The surface that this nanobody covered on the bacterial ribonuclease VapC was mostly helical, with a small hydrophobic patch bordered by arginines and acidic residues. All structures and outcomes described here were computed rather than measured, with effects on binding inferred from predicted complexes.

Target sequence: MVALPDLVLDTHACIFALVAPHRLGRRARAAMRRVEQGRETAWIPAVVLAEVALLRELRRIDIGHADVRDALEEIPSLRFLPLDLPQLDEFVAAGAIREAFDRLIIAAARSVGAKLVTRDARIQESGLVQTVWD

Starting nanobody sequence: QVQLQESGGGLVQAGGSLRLSCAASGRTDDIKLMGWFRQAPGKEREFVAAVRWGSGRTYNADSVKGRFTISRDNAKNTVSLQMNSLKPEDTAVYYCAASESLLLKESLFGYWGQGTQVTVSS

Numbering is sequential along each chain and follows no antibody scheme. In the starting model, the binder's CDR3 lay over target Ala17, Leu18 and Val19 and reached Asp67. CDR1 faced target Arg33 and Glu36, and CDR2 faced target Glu73, Glu74 and Ile75. Each step edited the binder, starting from the best design so far.

Step 1 made Arg57Lys, and predicted recognition of the target was about equal to that of the starting design. The CDR2 arginine had hydrogen-bonded to the backbone of target Glu73 and Glu74, whereas lysine only grazed them. Binder Asp29 gained contact with target Arg33. The lost bonds apparently mattered little or were compensated, and the edit was not kept.

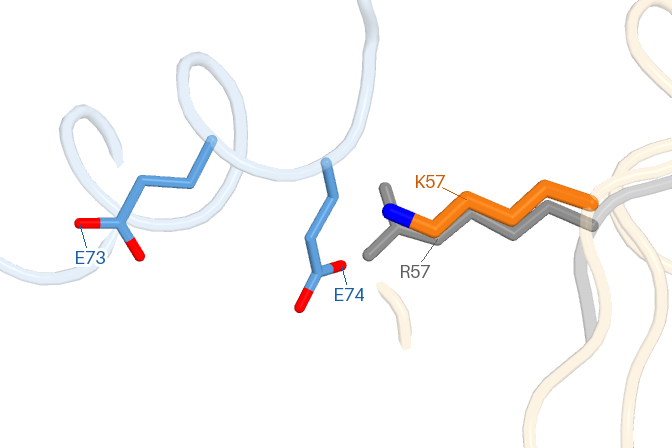
Arg57Lys beside target Glu73 and Glu74, with the old side chain gray, the new one orange and target residues blue. The close-ups each come from a single predicted structure, whose polar contacts are dashed; the description keeps to bonds found in a majority of the models.

The Lys32Ala variant of step 2 looked like a far better binder in the prediction and became the best design so far. This CDR1 edit removed a salt bridge to target Glu36, and binder Leu102 lost a backbone hydrogen bond to target Leu18. However, binder Asp30 and Glu100 both formed salt bridges with target Arg29. The long lysine may have obstructed a better fit of the surrounding loops.

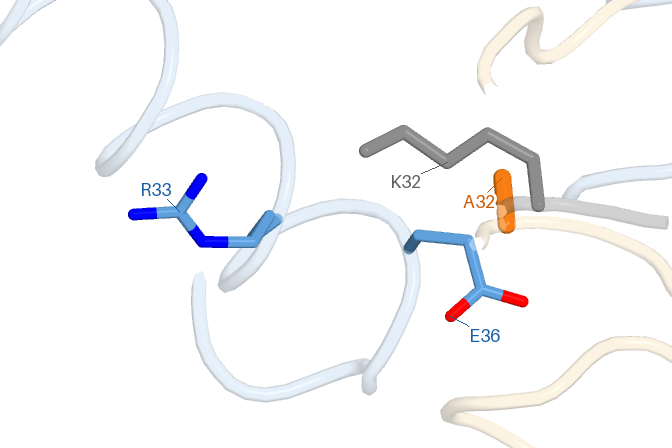
Lys32Ala with target Arg33 and Glu36.

When Asp29Glu + Met34Val + Gly54Tyr was modeled in step 3, the complex was stabilized, and all three edits were carried forward. In CDR2, Tyr54 exchanged glycine's backbone hydrogen bond to target Glu36 for packing across target Arg33, Glu36 and Gln37. In CDR1, Glu29 gained packing and a backbone hydrogen bond with target Arg33, while position 34 still had no stable contact. Fuller coverage of this helix plausibly helped, although no edit was isolated.

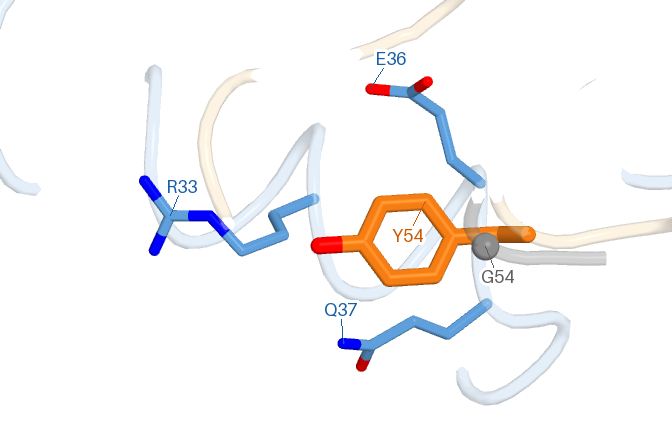
Gly54Tyr with target Arg33, Glu36 and Gln37.

In the Arg52His + Leu102Ile variant of step 4, predicted recognition was far poorer than in the best design so far. His52 in CDR2 lost the arginine's salt bridge to target Glu74 and its contact with Ile75. Ile102 in CDR3 still touched target Leu18 and Ile75 but no longer Ala17 or Glu36. Either the lost charge or the differently branched side chain could have been responsible.

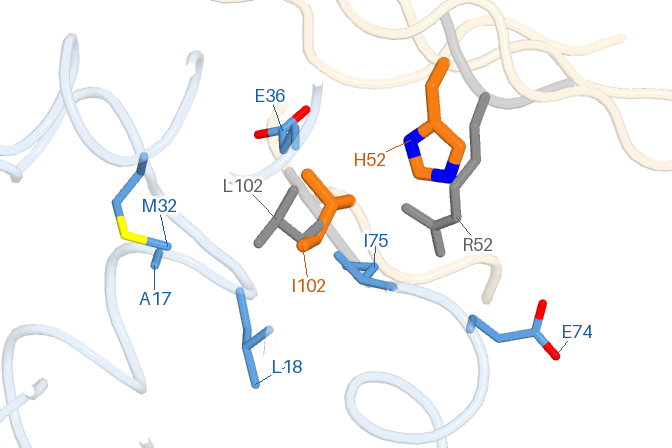
Leu102Ile and Arg52His with target Ala17, Leu18, Met32, Glu36, Glu74 and Ile75.

Step 5 introduced Ile31His + Ala32Ser + Arg52Asn, which looked like a worse binder in the model. His31 scarcely reached target Arg33, Ser32 hydrogen-bonded to target Arg33 and Glu36, and Asn52 bonded to Glu36 instead of engaging Glu74 and Ile75. Although binder Arg57 took up a salt bridge with target Glu74, the new polar contacts seemingly could not replace those lost.

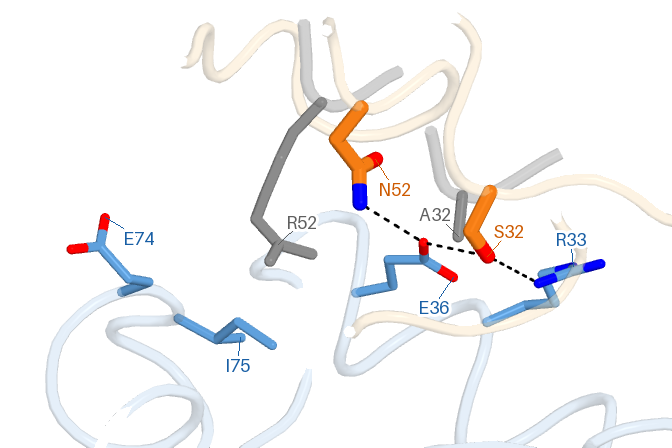
Arg52Asn and Ala32Ser with target Arg33, Glu36, Glu74 and Ile75.

With Ile31Phe + Tyr54Ala + Leu108Met in step 6, the modeled complex was greatly destabilized. Ala54 retained contact with target Glu36 and Gln37 but not Arg33, and Phe31 only brushed Glu36. In CDR3, Met108 rested on target Val19 as leucine had, but binder Ser101 lost its contacts there. Reduced packing at both sites was a possible cause.

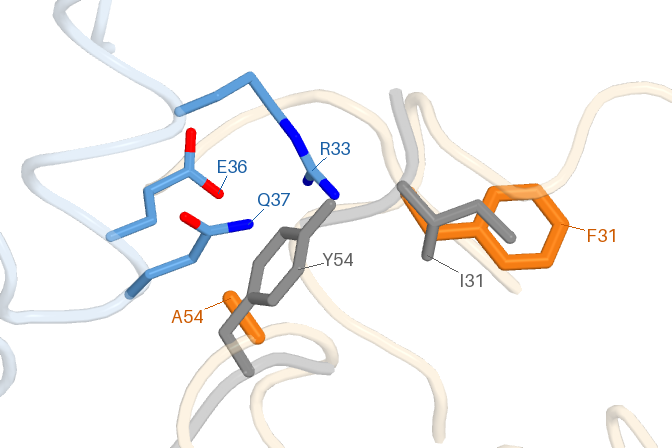
Tyr54Ala and Ile31Phe with target Arg33, Glu36 and Gln37.

In the Ser101Ala + Lys105Arg variant of step 7, predicted recognition improved, making this the best design so far. Ala101 gave up a hydrogen bond to the backbone of target Val19 but packed against both Val19 and Pro21. Arg105 preserved the lysine's salt bridge to target Asp67. A methyl group may suit that nonpolar spot, and arginine can pair well with a carboxylate, but the two CDR3 edits were not tested separately.

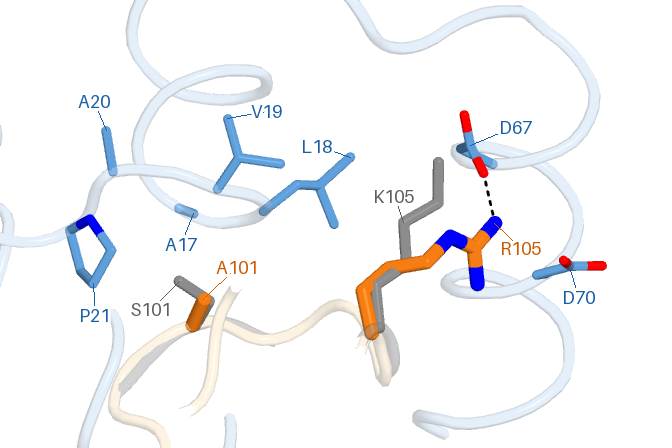
Ser101Ala and Lys105Arg with target Ala17 through Pro21, Asp67 and Asp70.

The Tyr54Glu + Tyr59Arg + Leu103Asp variant of step 8 was predicted to be a worse binder. Glu54 formed a salt bridge with target Arg33, which lost its bridge to binder Asp30, and Arg59 paired with target Asp70 and Glu74. Asp103 kept the backbone hydrogen bond to target Leu18 but placed a negative charge near target Asp67, where leucine had packed. That repulsion may have outweighed the new charge pairs.

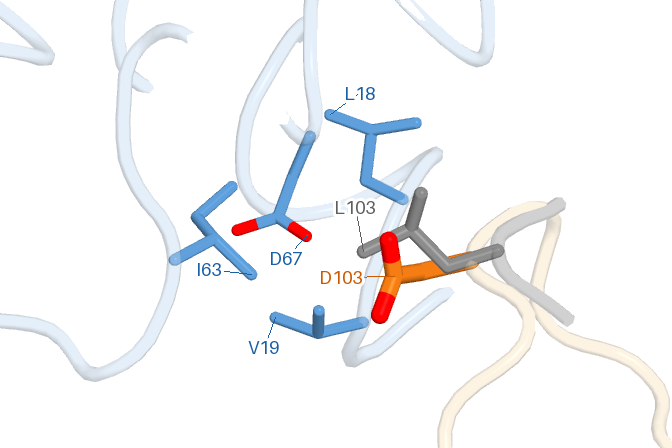
Leu103Asp with target Leu18, Val19, Ile63 and Asp67.

When Tyr54Arg was modeled in step 9, the stability of the complex was essentially unaffected, and tyrosine was retained. Arginine covered the same target residues, Arg33, Glu36 and Gln37. It added a salt bridge to Glu36 but also brought a like charge close to Arg33, and these effects may have cancelled.

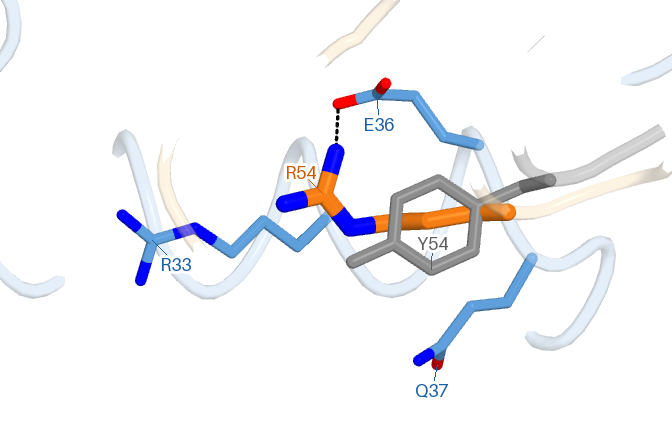
Tyr54Arg with target Arg33, Glu36 and Gln37.

Step 10 made the reversion Glu29Asp, and predicted recognition was about equal to that of the best design so far, which kept Glu29. The shorter side chain no longer packed against target Arg33, but the backbone hydrogen bond persisted. This suggested that the gain in step 3 owed little to position 29.

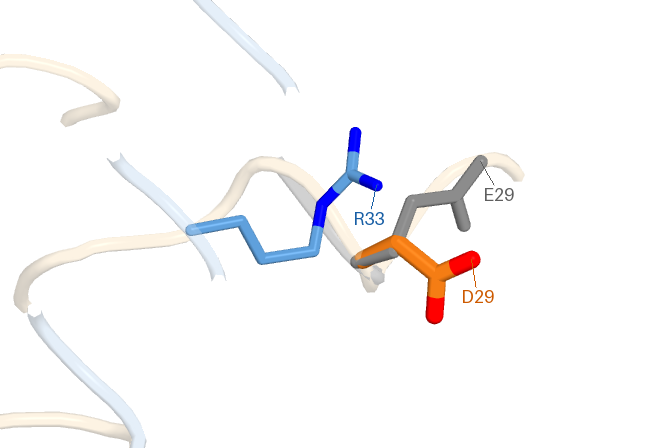
Glu29Asp with target Arg33.

The Arg57Tyr + Leu102Phe + Leu103Pro variant of step 11 looked like a far worse binder in the prediction. The nanobody could not be placed reliably, so no new contacts could be read. Both leucines had packed on the hydrophobic patch and hydrogen-bonded to the target's backbone through their own. Proline lacks an amide hydrogen and phenylalanine needs more room, so either might have disrupted that arrangement, though a role for Tyr57 was not excluded.

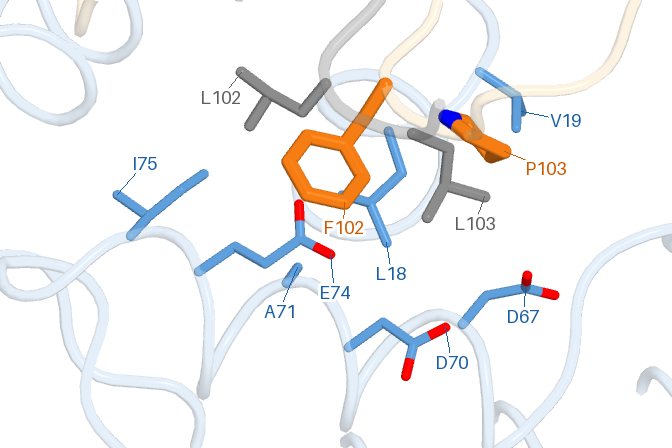
Leu102Phe and Leu103Pro with target Leu18, Val19, Asp67, Asp70, Ala71, Glu74 and Ile75.

Modeling Tyr59His in step 12 left the complex about as stable as before, and the edit was not adopted. Like tyrosine, histidine lay against target Glu74 and hydrogen-bonded to it. Either polar ring appeared adequate at this CDR2 position.

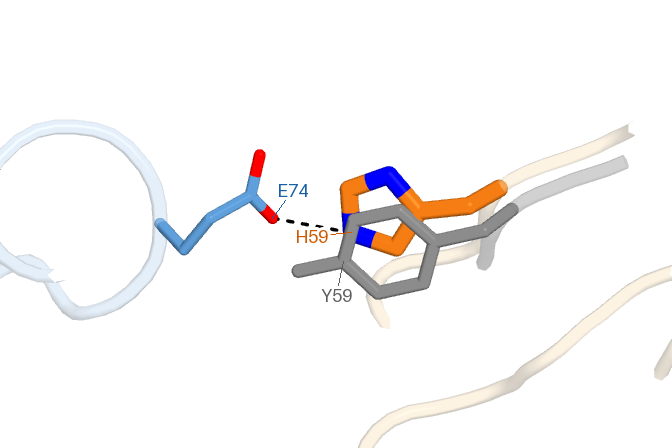
Tyr59His with target Glu74.

In the Asp30Glu + Tyr54Met + Leu108Ala variant of step 13, predicted recognition was far poorer. Glu30 formed its salt bridge with target Arg29 instead of Arg33. Met54 touched only target Gln37, leaving Arg33 and Glu36, and Ala108 was nearly out of reach of target Val19. Packing thus thinned in two regions at once, which probably contributed, but no single edit could be blamed.

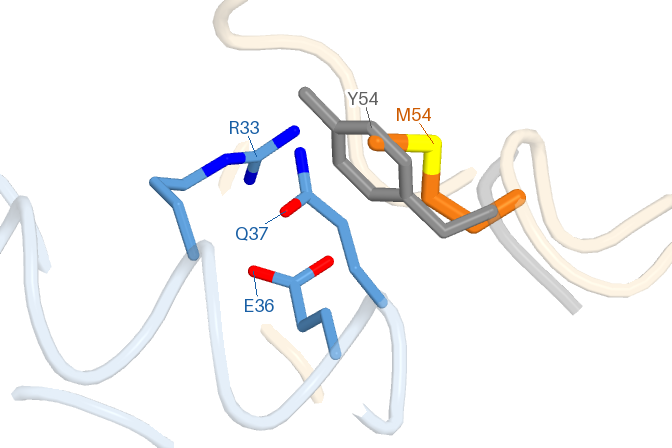
Tyr54Met with target Arg33, Glu36 and Gln37.

Step 14 introduced Tyr54Leu + Leu108Tyr, which in the model looked like neither a better nor a worse binder and was not kept. Leu54 still spanned target Arg33, Glu36 and Gln37, and Tyr108 still covered target Val19. Both positions seemed to accept another bulky side chain that preserved the packing. The salt bridge from binder Asp30 to target Arg33 disappeared without evident net cost.

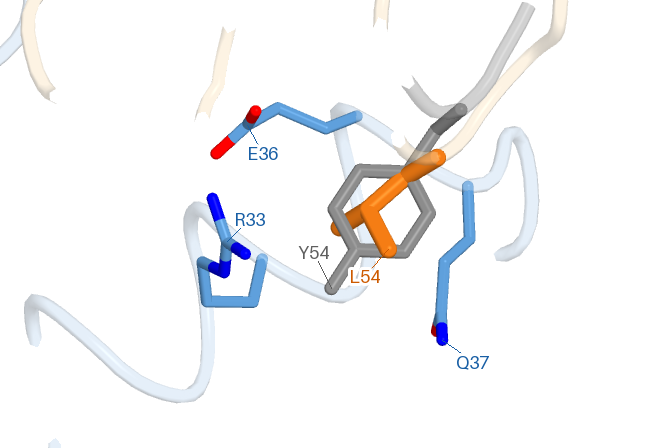
Tyr54Leu with target Arg33, Glu36 and Gln37.

When Asp30Tyr + Leu103Tyr was modeled in step 15, the complex was destabilized. Tyr103 kept the leucine's contacts and added hydrogen bonds to target Asp67 and Asp70. Tyr30 remained against target Arg29 but lost the salt bridge to Arg33, and binder Glu29 also let go of that arginine. The loosening of CDR1 may have been the cost, although the larger ring at position 103 could not be ruled out.

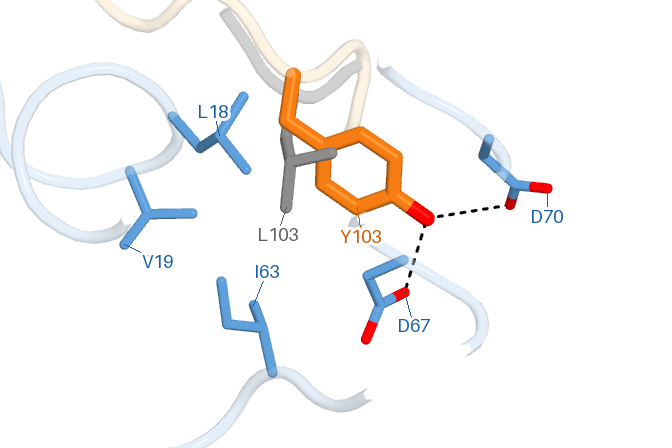
Leu103Tyr with target Leu18, Val19, Ile63, Asp67 and Asp70.

In the Ala101Gly + Leu103Met + Arg105Tyr variant of step 16, predicted recognition was much poorer. Gly101 lost the packing against target Val19 and Pro21, while Met103 reproduced the leucine's contacts. Tyr105 touched target Val19 but offered Asp67 a hydrogen bond in place of a salt bridge. A more flexible, less well packed loop and the missing charge were both plausible causes.

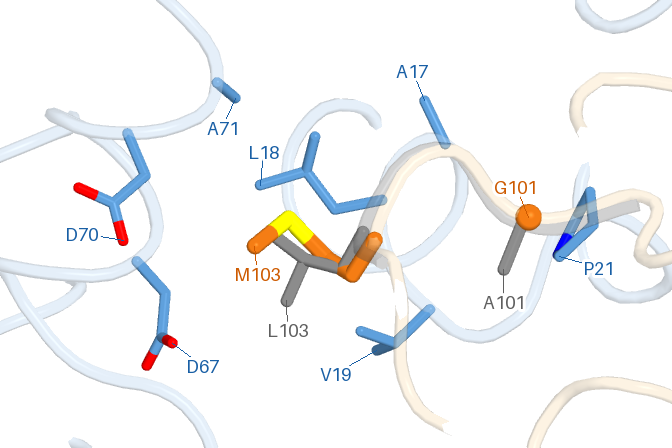
Leu103Met and Ala101Gly with target Ala17, Leu18, Val19, Pro21, Asp67, Asp70 and Ala71.

The Glu29Tyr + Arg52Ala variant of step 17 looked like a worse binder in the prediction. Tyr29 lay against target Arg33 without the former backbone hydrogen bond, and Ala52 lost contact with target Glu74 and Ile75. Together with steps 4 and 5, this pointed to a need for binder Arg52, though it had never been replaced alone.

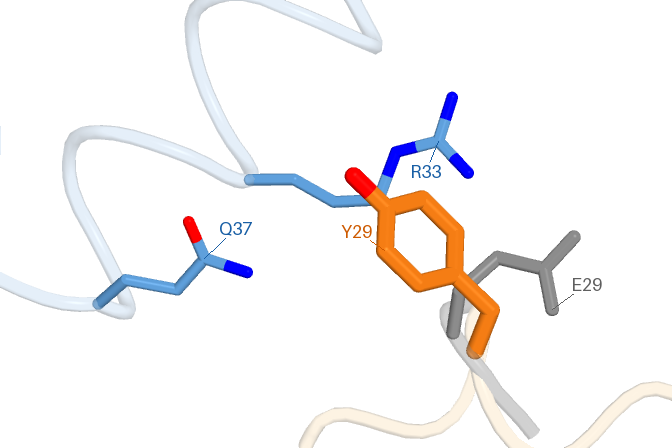
Glu29Tyr with target Arg33 and Gln37.

With Ala32Asn in step 18, the modeled complex was destabilized. Asparagine packed against target Glu36, which alanine had hardly touched, and binder Arg52 gained a salt bridge to the same residue. These added contacts did not explain the decline. As with the original lysine, a larger polar side chain may simply have fitted this position less well.

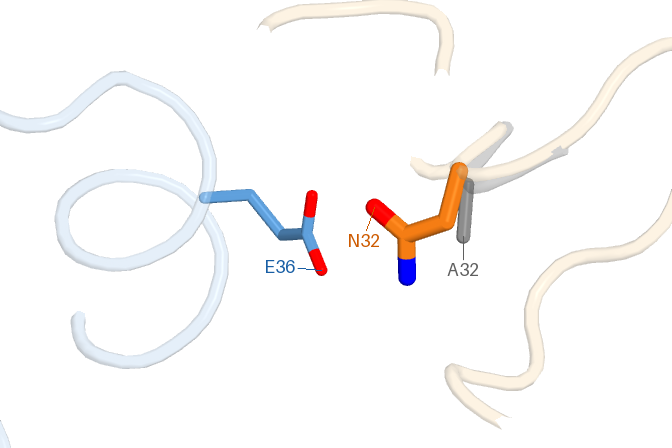
Ala32Asn with target Glu36.

The best design overall was that of step 7, carrying Asp29Glu + Lys32Ala + Met34Val + Gly54Tyr + Ser101Ala + Lys105Arg. It was predicted to bind far better than the starting nanobody, and its interface was modeled with confidence.

Final nanobody sequence: QVQLQESGGGLVQAGGSLRLSCAASGRTEDIALVGWFRQAPGKEREFVAAVRWYSGRTYNADSVKGRFTISRDNAKNTVSLQMNSLKPEDTAVYYCAASEALLLRESLFGYWGQGTQVTVSS

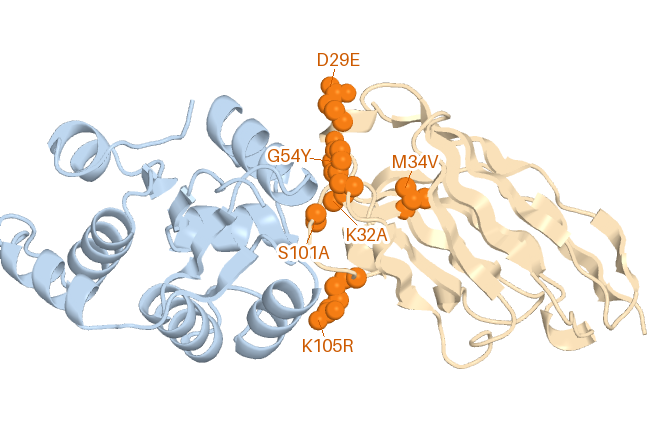
The whole final complex, with the target pale blue, the binder pale orange and side chains that differ from the start as orange spheres.

The predictions favored a binder whose CDR3 covered the target's hydrophobic patch. Binder Leu102 and Leu103 packed around target Leu18 and supplied backbone hydrogen bonds, supported by a bulky residue at position 108 against target Val19. Alanine at binder position 101 and arginine at 105, facing target Pro21 and Asp67 respectively, were favored as a pair. In CDR2, the best models had Arg52 paired with target Glu74, a polar ring at position 59, and a side chain at 54 that spanned target Arg33, Glu36 and Gln37, whether tyrosine, arginine or leucine. In CDR1, alanine at position 32 was the clearest single preference. Either acid served at binder position 29, while binder Asp30, with Glu100 from CDR3, met the target's arginines.

The predictions argued directly against lysine or asparagine at binder position 32. On the weaker evidence of combined edits, they also disfavored replacing Asp30, Arg52 or Leu102, placing an acid or proline at 103, removing the charge at 105, and trimming the packing at 54, 101 or 108. Additional salt bridges and hydrogen bonds were not in themselves a reliable route to better predicted binding.